Engineer: The target is a DUF7684 family protein from Rhodobacterales, possibly a single domain of it: MTKFKCLILIEREVGGDYRNEVSKTLVKAGCLYSLAWGTDCSAWDDSVDWAFLELYDFGDYPEDKFVMTTWHDEETLEETIEFAKHCTEYSDVTLDDIIVLDFAGQERGELIEQLYSAT

The starting design is a 73-residue minibinder: RIKELEKLVDELNEEADKEIKENNISDTVSITIYVTDINEDGEEESKFFHVKAPPPGPYLIRVLEYIFEVMSQ

Modelled complex:
Amino acid sequence: MTKFKCLILIEREVGGDYRNEVSKTLVKAGCLYSLAWGTDCSAWDDSVDWAFLELYDFGDYPEDKFVMTTWHDEETLEETIEFAKHCTEYSDVTLDDIIVLDFAGQERGELIEQLYSAT
Amino acid sequence: RIKELEKLVDELNEEADKEIKENNISDTVSITIYVTDINEDGEEESKFFHVKAPPPGPYLIRVLEYIFEVMSQ
């Protein structure tokens, strides 16, 4: 099982159905920590929470699969990346792997890599 | 996983470039991946990958599923 954290960057609203499908995909894949930044980021936080509960039929779940979620609507991109790198501890599991989903409508993966590496 | 991700990312970006050109797409989702593996010498090895996915919807979900399948190995 892959264990990773996901940082979701939302500079514009996407459709709710797509948000829900992405959230389900992340939870099913083994995401343990989800961080949302940007426009309507609390909706992404809710969507990931809902996807996790739905995966376990709103019942008992394995504690080592629980998904931590945060949203960041008053921070800069750089501050959020710093949080994602340094403040995302999960029990006794080291979460070194991260996937960043950037809905900015442009390719800025190199900027994200530079910020992540610098912090 | 890193070697498998290298191959997959190249394939995904080639398909995305083709899709972008054929459909004159100007909007993509940017996916940045950072993975850390332990190599055969017991040392950590880490690498960034950059993947682009044409407009939101089924395409993005498919791309993510491929990525996660490799990451889970």

How does it sit?

Analyst: The structures and outcomes here are computed predictions, plausible but unverified by measurement. The binder's first strand pairs with a target strand, Ser30, Thr32 and Tyr34 making backbone hydrogen bonds to the target's Asp102, Val100 and Ile98. On one side of this shared sheet, the binder's second strand meets the target helix carrying Glu113 and Tyr116. On the other, its second helix lies against the helix carrying Val22 and Thr25. Binder Arg1, Asp27 and Lys52 form salt bridges with target Asp97, Arg12 and Glu107.

Engineer: What does Ser30→Met/Lys52→Val/Phe68→Leu do to affinity?

Analyst: Nothing meaningful; predicted affinity holds steady. Met30 reaches the target's Glu107 and Gly109, while Val52 touches Glu107 without the salt bridge. Leu68 occupies the same largely hydrophobic pocket as the phenylalanine. The starting design remains the incumbent, the best so far.

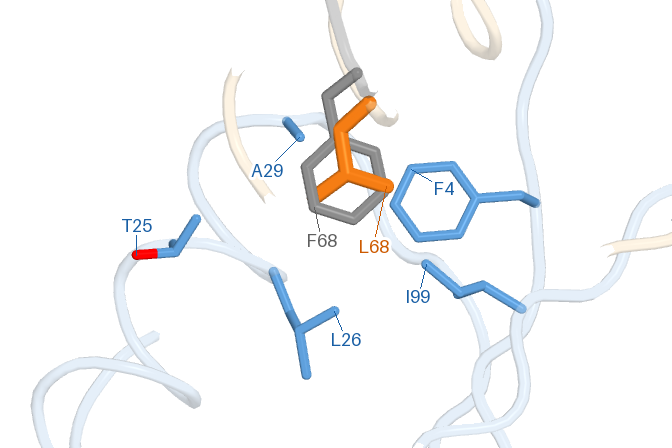
Phe68→Leu beside target Phe4, Thr25, Leu26, Ala29 and Ile99, with the old side chain gray, the new one orange and target residues blue. Here and below, any dashes link polar atoms that lie close in one sampled model; only those that persist from model to model count as bonds in the text.

Engineer: With Ser30→Val, what happens to binding?

Analyst: Predicted binding stays put. Valine keeps the backbone bond to Asp102 and adds contact with the target's Glu107, but binder Thr32 and Leu64 each give up a hydrophobic contact.

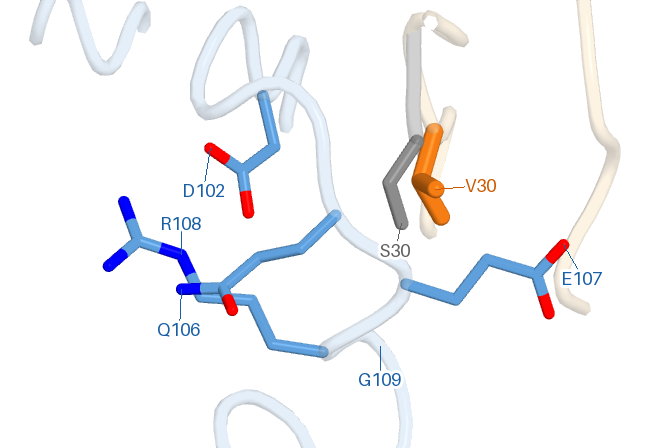
Ser30→Val near target Asp102, Glu107 and Gly109.

Engineer: What is the expected affinity change for His50→Tyr?

Analyst: None to speak of is expected. On the second strand, tyrosine lies against the target's Gly109 and hydrogen-bonds to Glu113, as histidine does. Its extra reach to Glu110 apparently adds little.

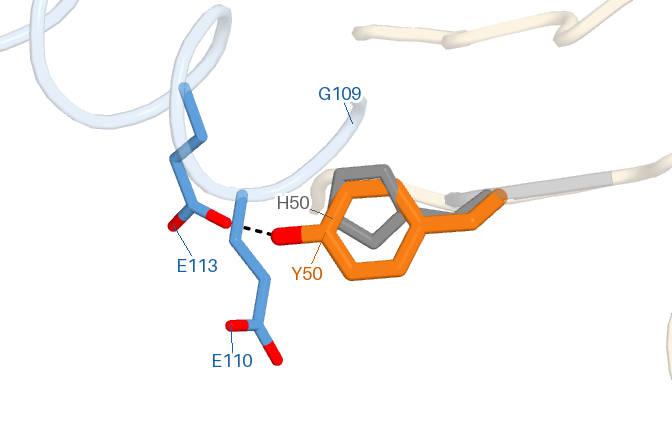
His50→Tyr against target Gly109, Glu110 and Glu113.

Engineer: Can you tell me how binding shifts, if at all, with Gly57→Leu?

Analyst: It is predicted to shift upward. Glycine, in the binder's second helix, only grazes the target's Tyr18. Leucine rests against both Tyr18 and Glu21, and binder Pro55 gains a backbone hydrogen bond to Tyr18, although Ile61 and Leu64 each lose a contact. Leucine probably covers surface that glycine leaves bare, and it also suits a helix better. This variant becomes the incumbent.

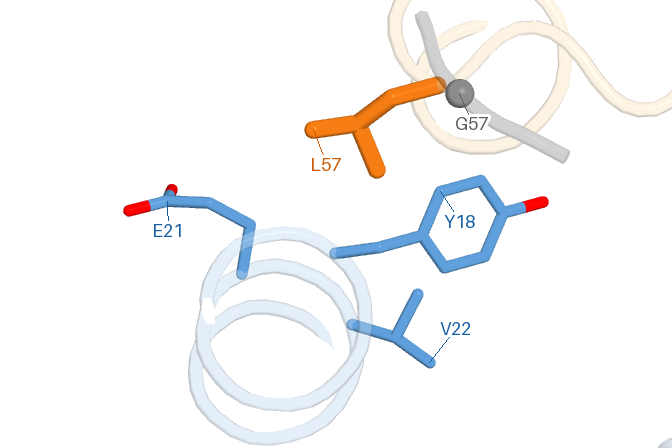
Gly57→Leu beside target Tyr18, Glu21 and Val22.

Engineer: Predict the consequence of Ser30→Gly for target engagement.

Analyst: Probably no change in predicted engagement. The bond to the target's Asp102 comes from the backbone, so it survives removal of the side chain.

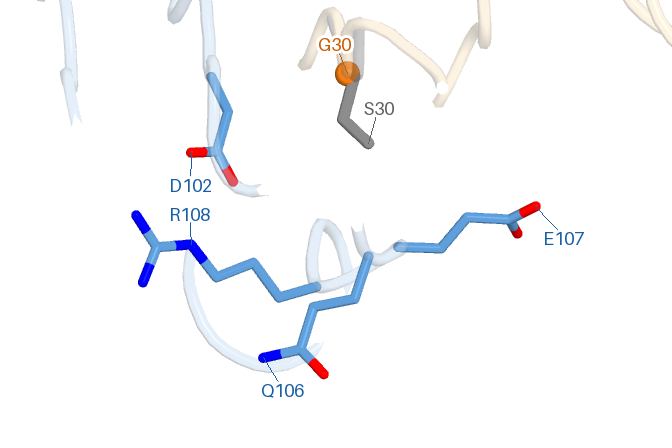
Ser30→Gly near target Asp102 and Glu107.

Engineer: What does Lys52→Glu/Leu60→Asn/Leu64→Arg do to affinity?

Analyst: It lowers predicted affinity sharply. The second-helix leucines cover the target's Tyr18, Phe103 and Thr25. Their replacements both hydrogen-bond to Tyr18, but leave Phe103 and Thr25, and Pro55 loses its own bond to Tyr18. Glu52 also turns a salt bridge into like charges beside the target's Glu107. Burying polar groups in a greasy seam is a plausible cost, though the blame cannot be divided among the edits.

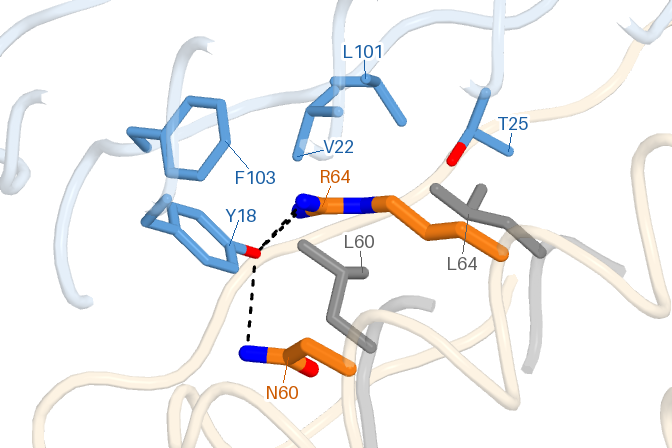
Leu60→Asn and Leu64→Arg among target Tyr18, Val22, Thr25, Leu101 and Phe103.

Engineer: With Ser30→Gly/Tyr34→His/Lys52→Gln, what happens to binding?

Analyst: It stays about level in the prediction. Gly30 and His34 preserve the strand pairing, but histidine loses tyrosine's side-chain contacts with the target's Ile98 and Tyr116. The salt bridges to Glu107 and Arg12 also go, suggesting that neither is essential.

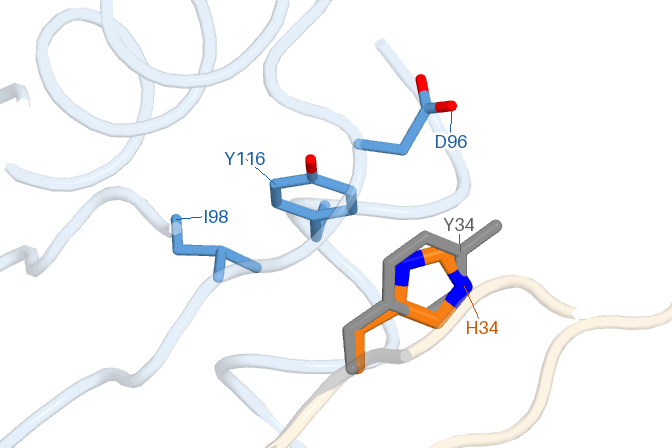
Tyr34→His near target Asp96, Ile98 and Tyr116.

Engineer: What affinity change is expected for His50→Phe/Pro54→Leu/Pro56→Asp?

Analyst: No appreciable change is expected. Phe50 cannot hydrogen-bond to the target's Glu113, yet still lies against it and Gly109, so a ring may be enough here. Neither Leu54 nor Asp56 makes lasting contact with the target.

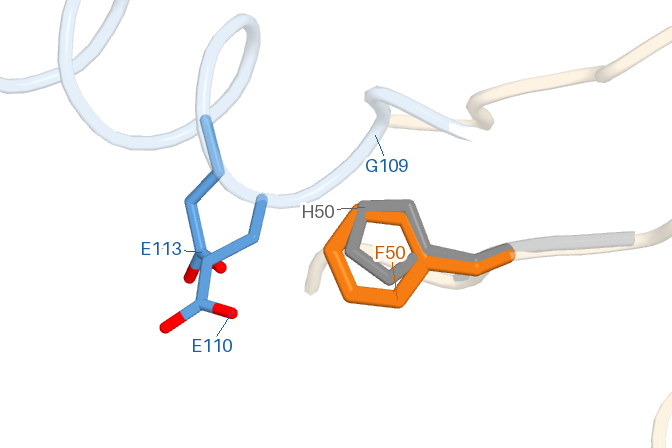
His50→Phe against target Gly109, Glu110 and Glu113.

Engineer: How does binding shift, if at all, with Asn24→Gly/Tyr34→Lys/Pro55→Phe?

Analyst: It isn't predicted to shift. In the loop before the second helix, Phe55 keeps the backbone bond to Tyr18 and spreads across the target's Arg12, Val14 and Tyr18. Lys34 keeps its strand pairing and touches Tyr116, but no longer leans on Ile98. Gly24 sits off the interface. Gains and losses may cancel, or all may be small.

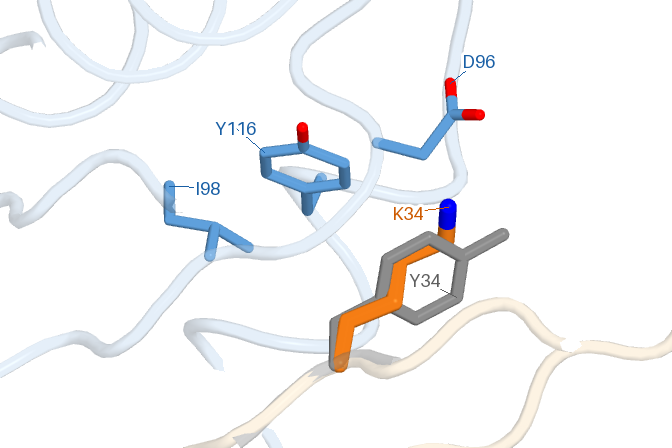
Tyr34→Lys near target Asp96, Ile98 and Tyr116.

Engineer: Predict the consequence of Lys52→Gln alone.

Analyst: Engagement is predicted to be much the same. Glutamine still touches the target's Glu107, without the charge pairing. Exposed salt bridges often contribute little because water competes for both partners, which may apply here.

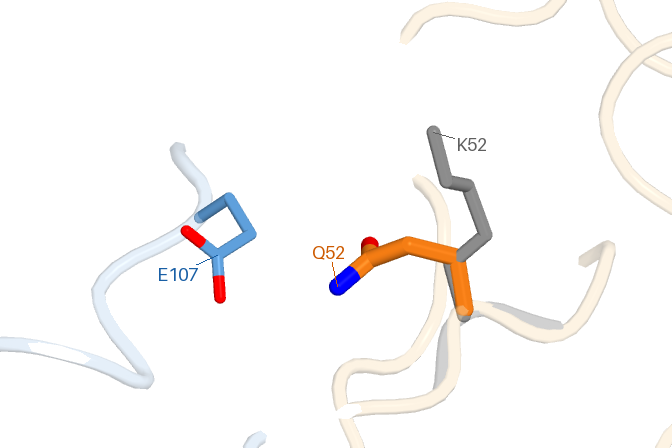
Lys52→Gln beside target Glu107.

Engineer: What does Asn24→Gly alone do to affinity?

Analyst: Nothing meaningful, as modelled. This binder loop position has no stable contact with the target as either residue.

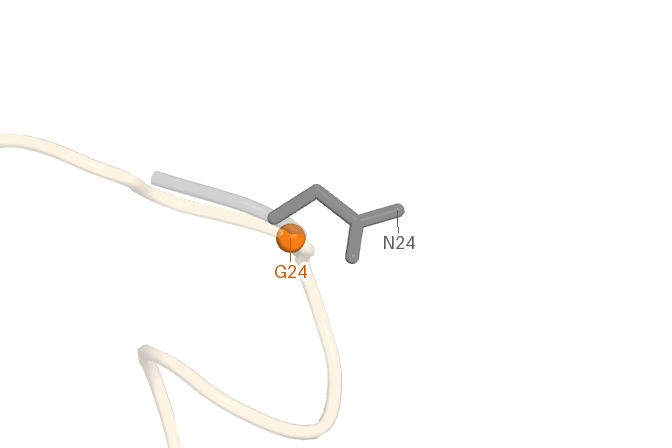
Asn24→Gly, with no target residue close enough to be drawn.

Engineer: With Ile33→Leu, what happens to binding?

Analyst: Predicted binding stays put. Both isomers lie against the target's Ile99 from the first strand, so this spot seems to accept either hydrophobic shape.

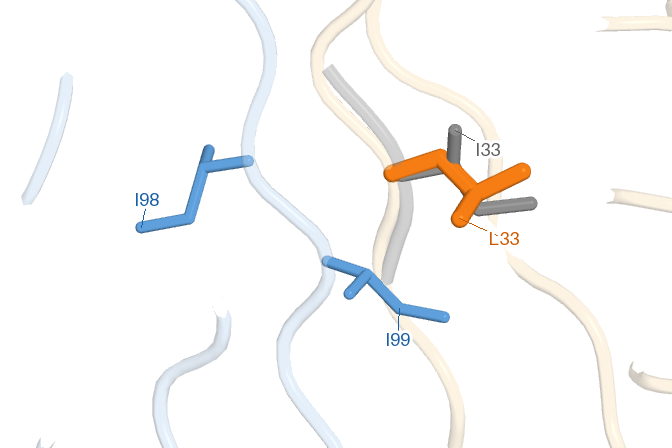
Ile33→Leu beside target Ile98 and Ile99.

Engineer: What is the expected affinity change for Ile31→Asp/Leu60→Phe/Met71→Val?

Analyst: A decrease is expected. Ile31 rests on the target's Leu101, whereas Asp31 turns to Arg12 and the backbone of Ala104 and Gly105. The neighbouring strand bond from Ser30 to Asp102 is lost, as is Val29's contact with Phe103. Phe60 keeps leucine's partners, while Val71 leaves the target's Thr2, Phe4 and Ile99 for Met1. A charge disrupting the strand pairing is a reasonable inference, but no variant isolates it.

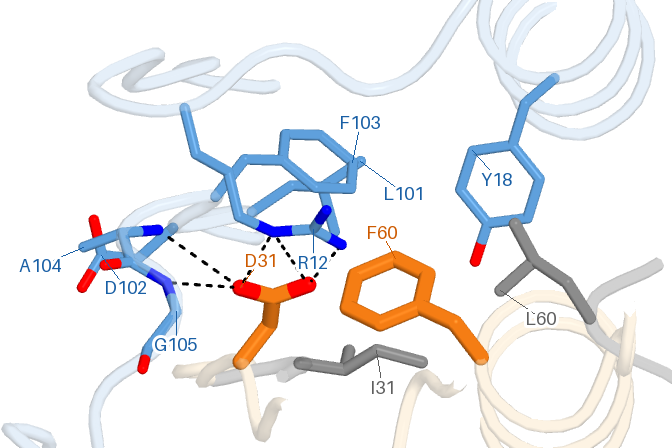
Ile31→Asp and Leu60→Phe near target Arg12, Tyr18, Leu101 and Phe103, with the old binder laid onto the new pose.

Engineer: How does binding shift, if at all, with Ser30→Gly/Val51→Leu/Arg62→Met?

Analyst: The prediction shows no real shift. Gly30 again holds the backbone bond to the target's Asp102, and binder positions 51 and 62 stay clear of the target before and after.

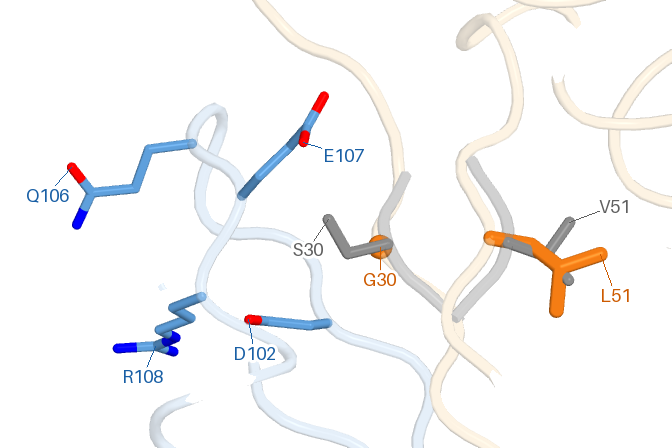
Ser30→Gly and Val51→Leu, with target Asp102 and Glu107.

Engineer: Predict the consequence of Ser30→Gln.

Analyst: Probably unchanged engagement, by the prediction. Like methionine and valine, glutamine reaches the target's Glu107 and retains the Asp102 bond. Side-chain identity seems to matter little here.

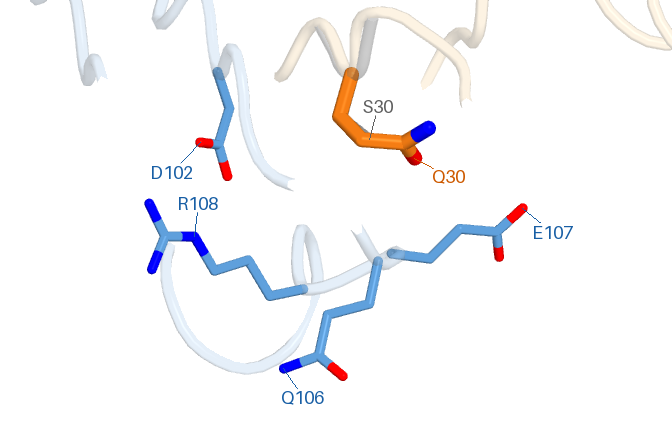
Ser30→Gln near target Asp102 and Glu107.

Engineer: What does Thr28→Ser do to affinity?

Analyst: Predicted affinity holds steady. At the start of the first strand, either residue only brushes the target around Arg12 and Glu107, so there is little for the missing methyl group to affect.

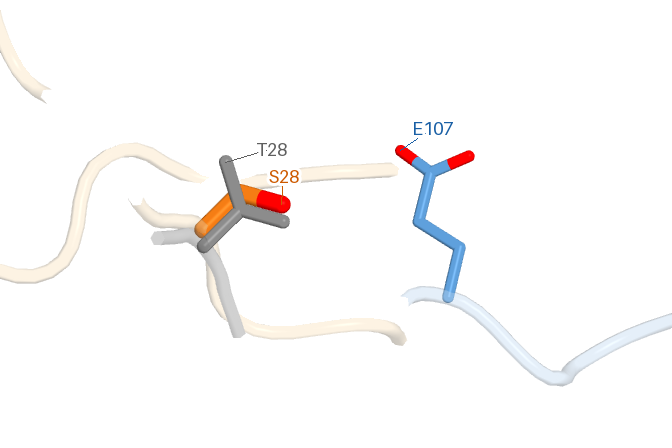
Thr28→Ser near target Glu107.

Engineer: With Ser30→Gly/Tyr34→His/Pro55→His, what happens to binding?

Analyst: Predicted binding increases, and this variant becomes the incumbent. Gly30 and His34 keep the strand pairing, with His34 touching the target's Tyr116 but losing side-chain contact with Ile98. His55 retains the backbone bond to Tyr18 and adds side-chain contact with it. The first two edits bring no gain alongside Lys52→Gln, which points toward His55. It is never tested alone, however, and Phe55 also touches Tyr18 in a variant that holds level, so the contacts do not fully explain the gain.

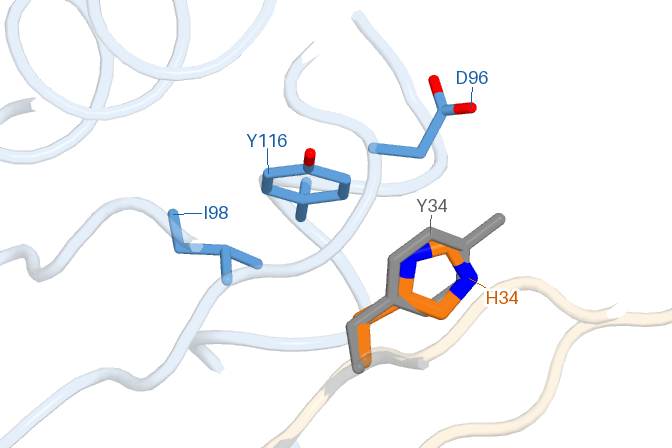
Tyr34→His near target Asp96, Ile98 and Tyr116.

Engineer: What affinity change is expected for Lys52→Gln on this incumbent?

Analyst: None to speak of is predicted. The salt bridge to the target's Glu107 again gives way to simple contact, and lysine stays in the incumbent.

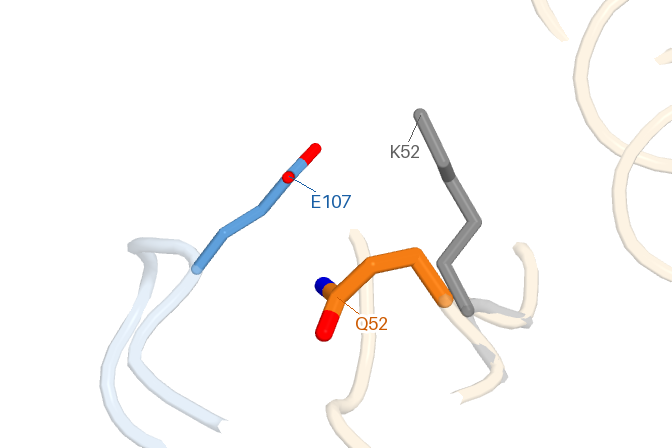
Lys52→Gln beside target Glu107.

Engineer: How does binding shift, if at all, with Thr32→Tyr/Phe48→Asn/Phe68→Gln?

Analyst: It doesn't shift appreciably in the model. Asn48 hydrogen-bonds to the target's Glu113 but leaves Tyr116, while Tyr32 extends to both, perhaps compensating. Gln68 stays in the pocket and hydrogen-bonds to the backbone of Thr25, which may offset the cost of burying its amide.

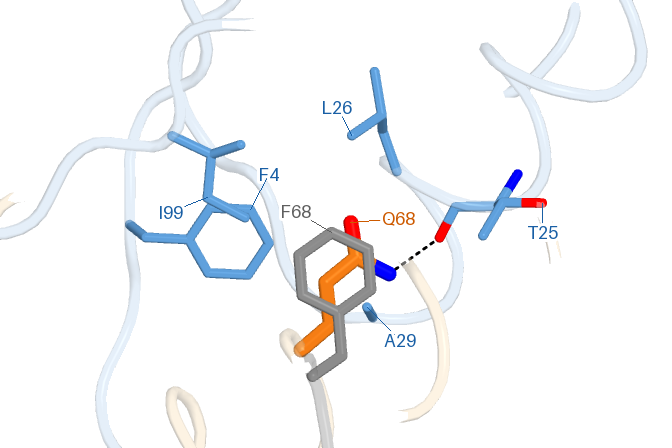
Phe68→Gln among target Phe4, Thr25, Leu26, Ala29 and Ile99.

Engineer: Which design comes out best overall?

Analyst: The one carrying Ser30→Gly/Tyr34→His/Pro55→His/Gly57→Leu, which has a confidently modelled interface and is predicted to bind better than the start: RIKELEKLVDELNEEADKEIKENNISDTVGITIHVTDINEDGEEESKFFHVKAPHPLPYLIRVLEYIFEVMSQ

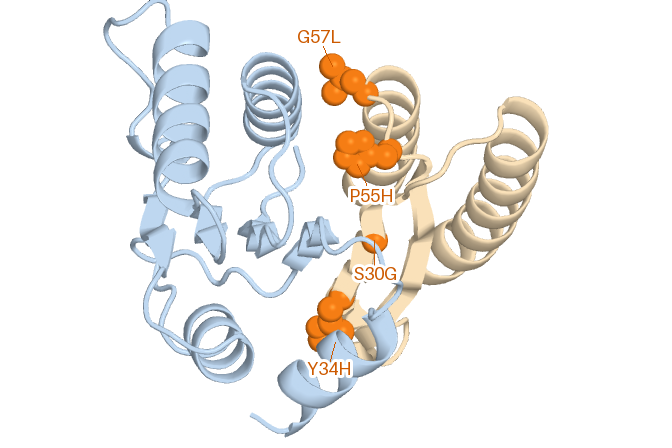
The final complex, with the target pale blue, the binder pale orange and side chains that differ from the start as orange spheres.

Engineer: What does this target want from a binder?

Analyst: The predictions favor a strand that pairs with the target's Ile98, Val100 and Asp102. Binder positions 30, 32 and 34 do this through the backbone and tolerate varied side chains, while hydrophobic residues at 31 and 33 cover Leu101 and Ile99. They also favor covering the target's Tyr18: leucine at 57 is the one isolated gain, and histidine at 55 is a likely helper.

Along the second helix, the best design keeps hydrophobic residues at 60, 61, 64, 68 and 71, though 68 accepts leucine or glutamine alongside other edits. Each ring tried at 50 suits the surface at Gly109 and Glu113, and the positive charge at 52 appears optional. The things to avoid, judging only from combined edits, are a charge at 31, polar or charged residues at 60 and 64, and possibly an acid facing Glu107 or a shorter side chain at 71. New polar bonds in those variants do not make up for the predicted losses.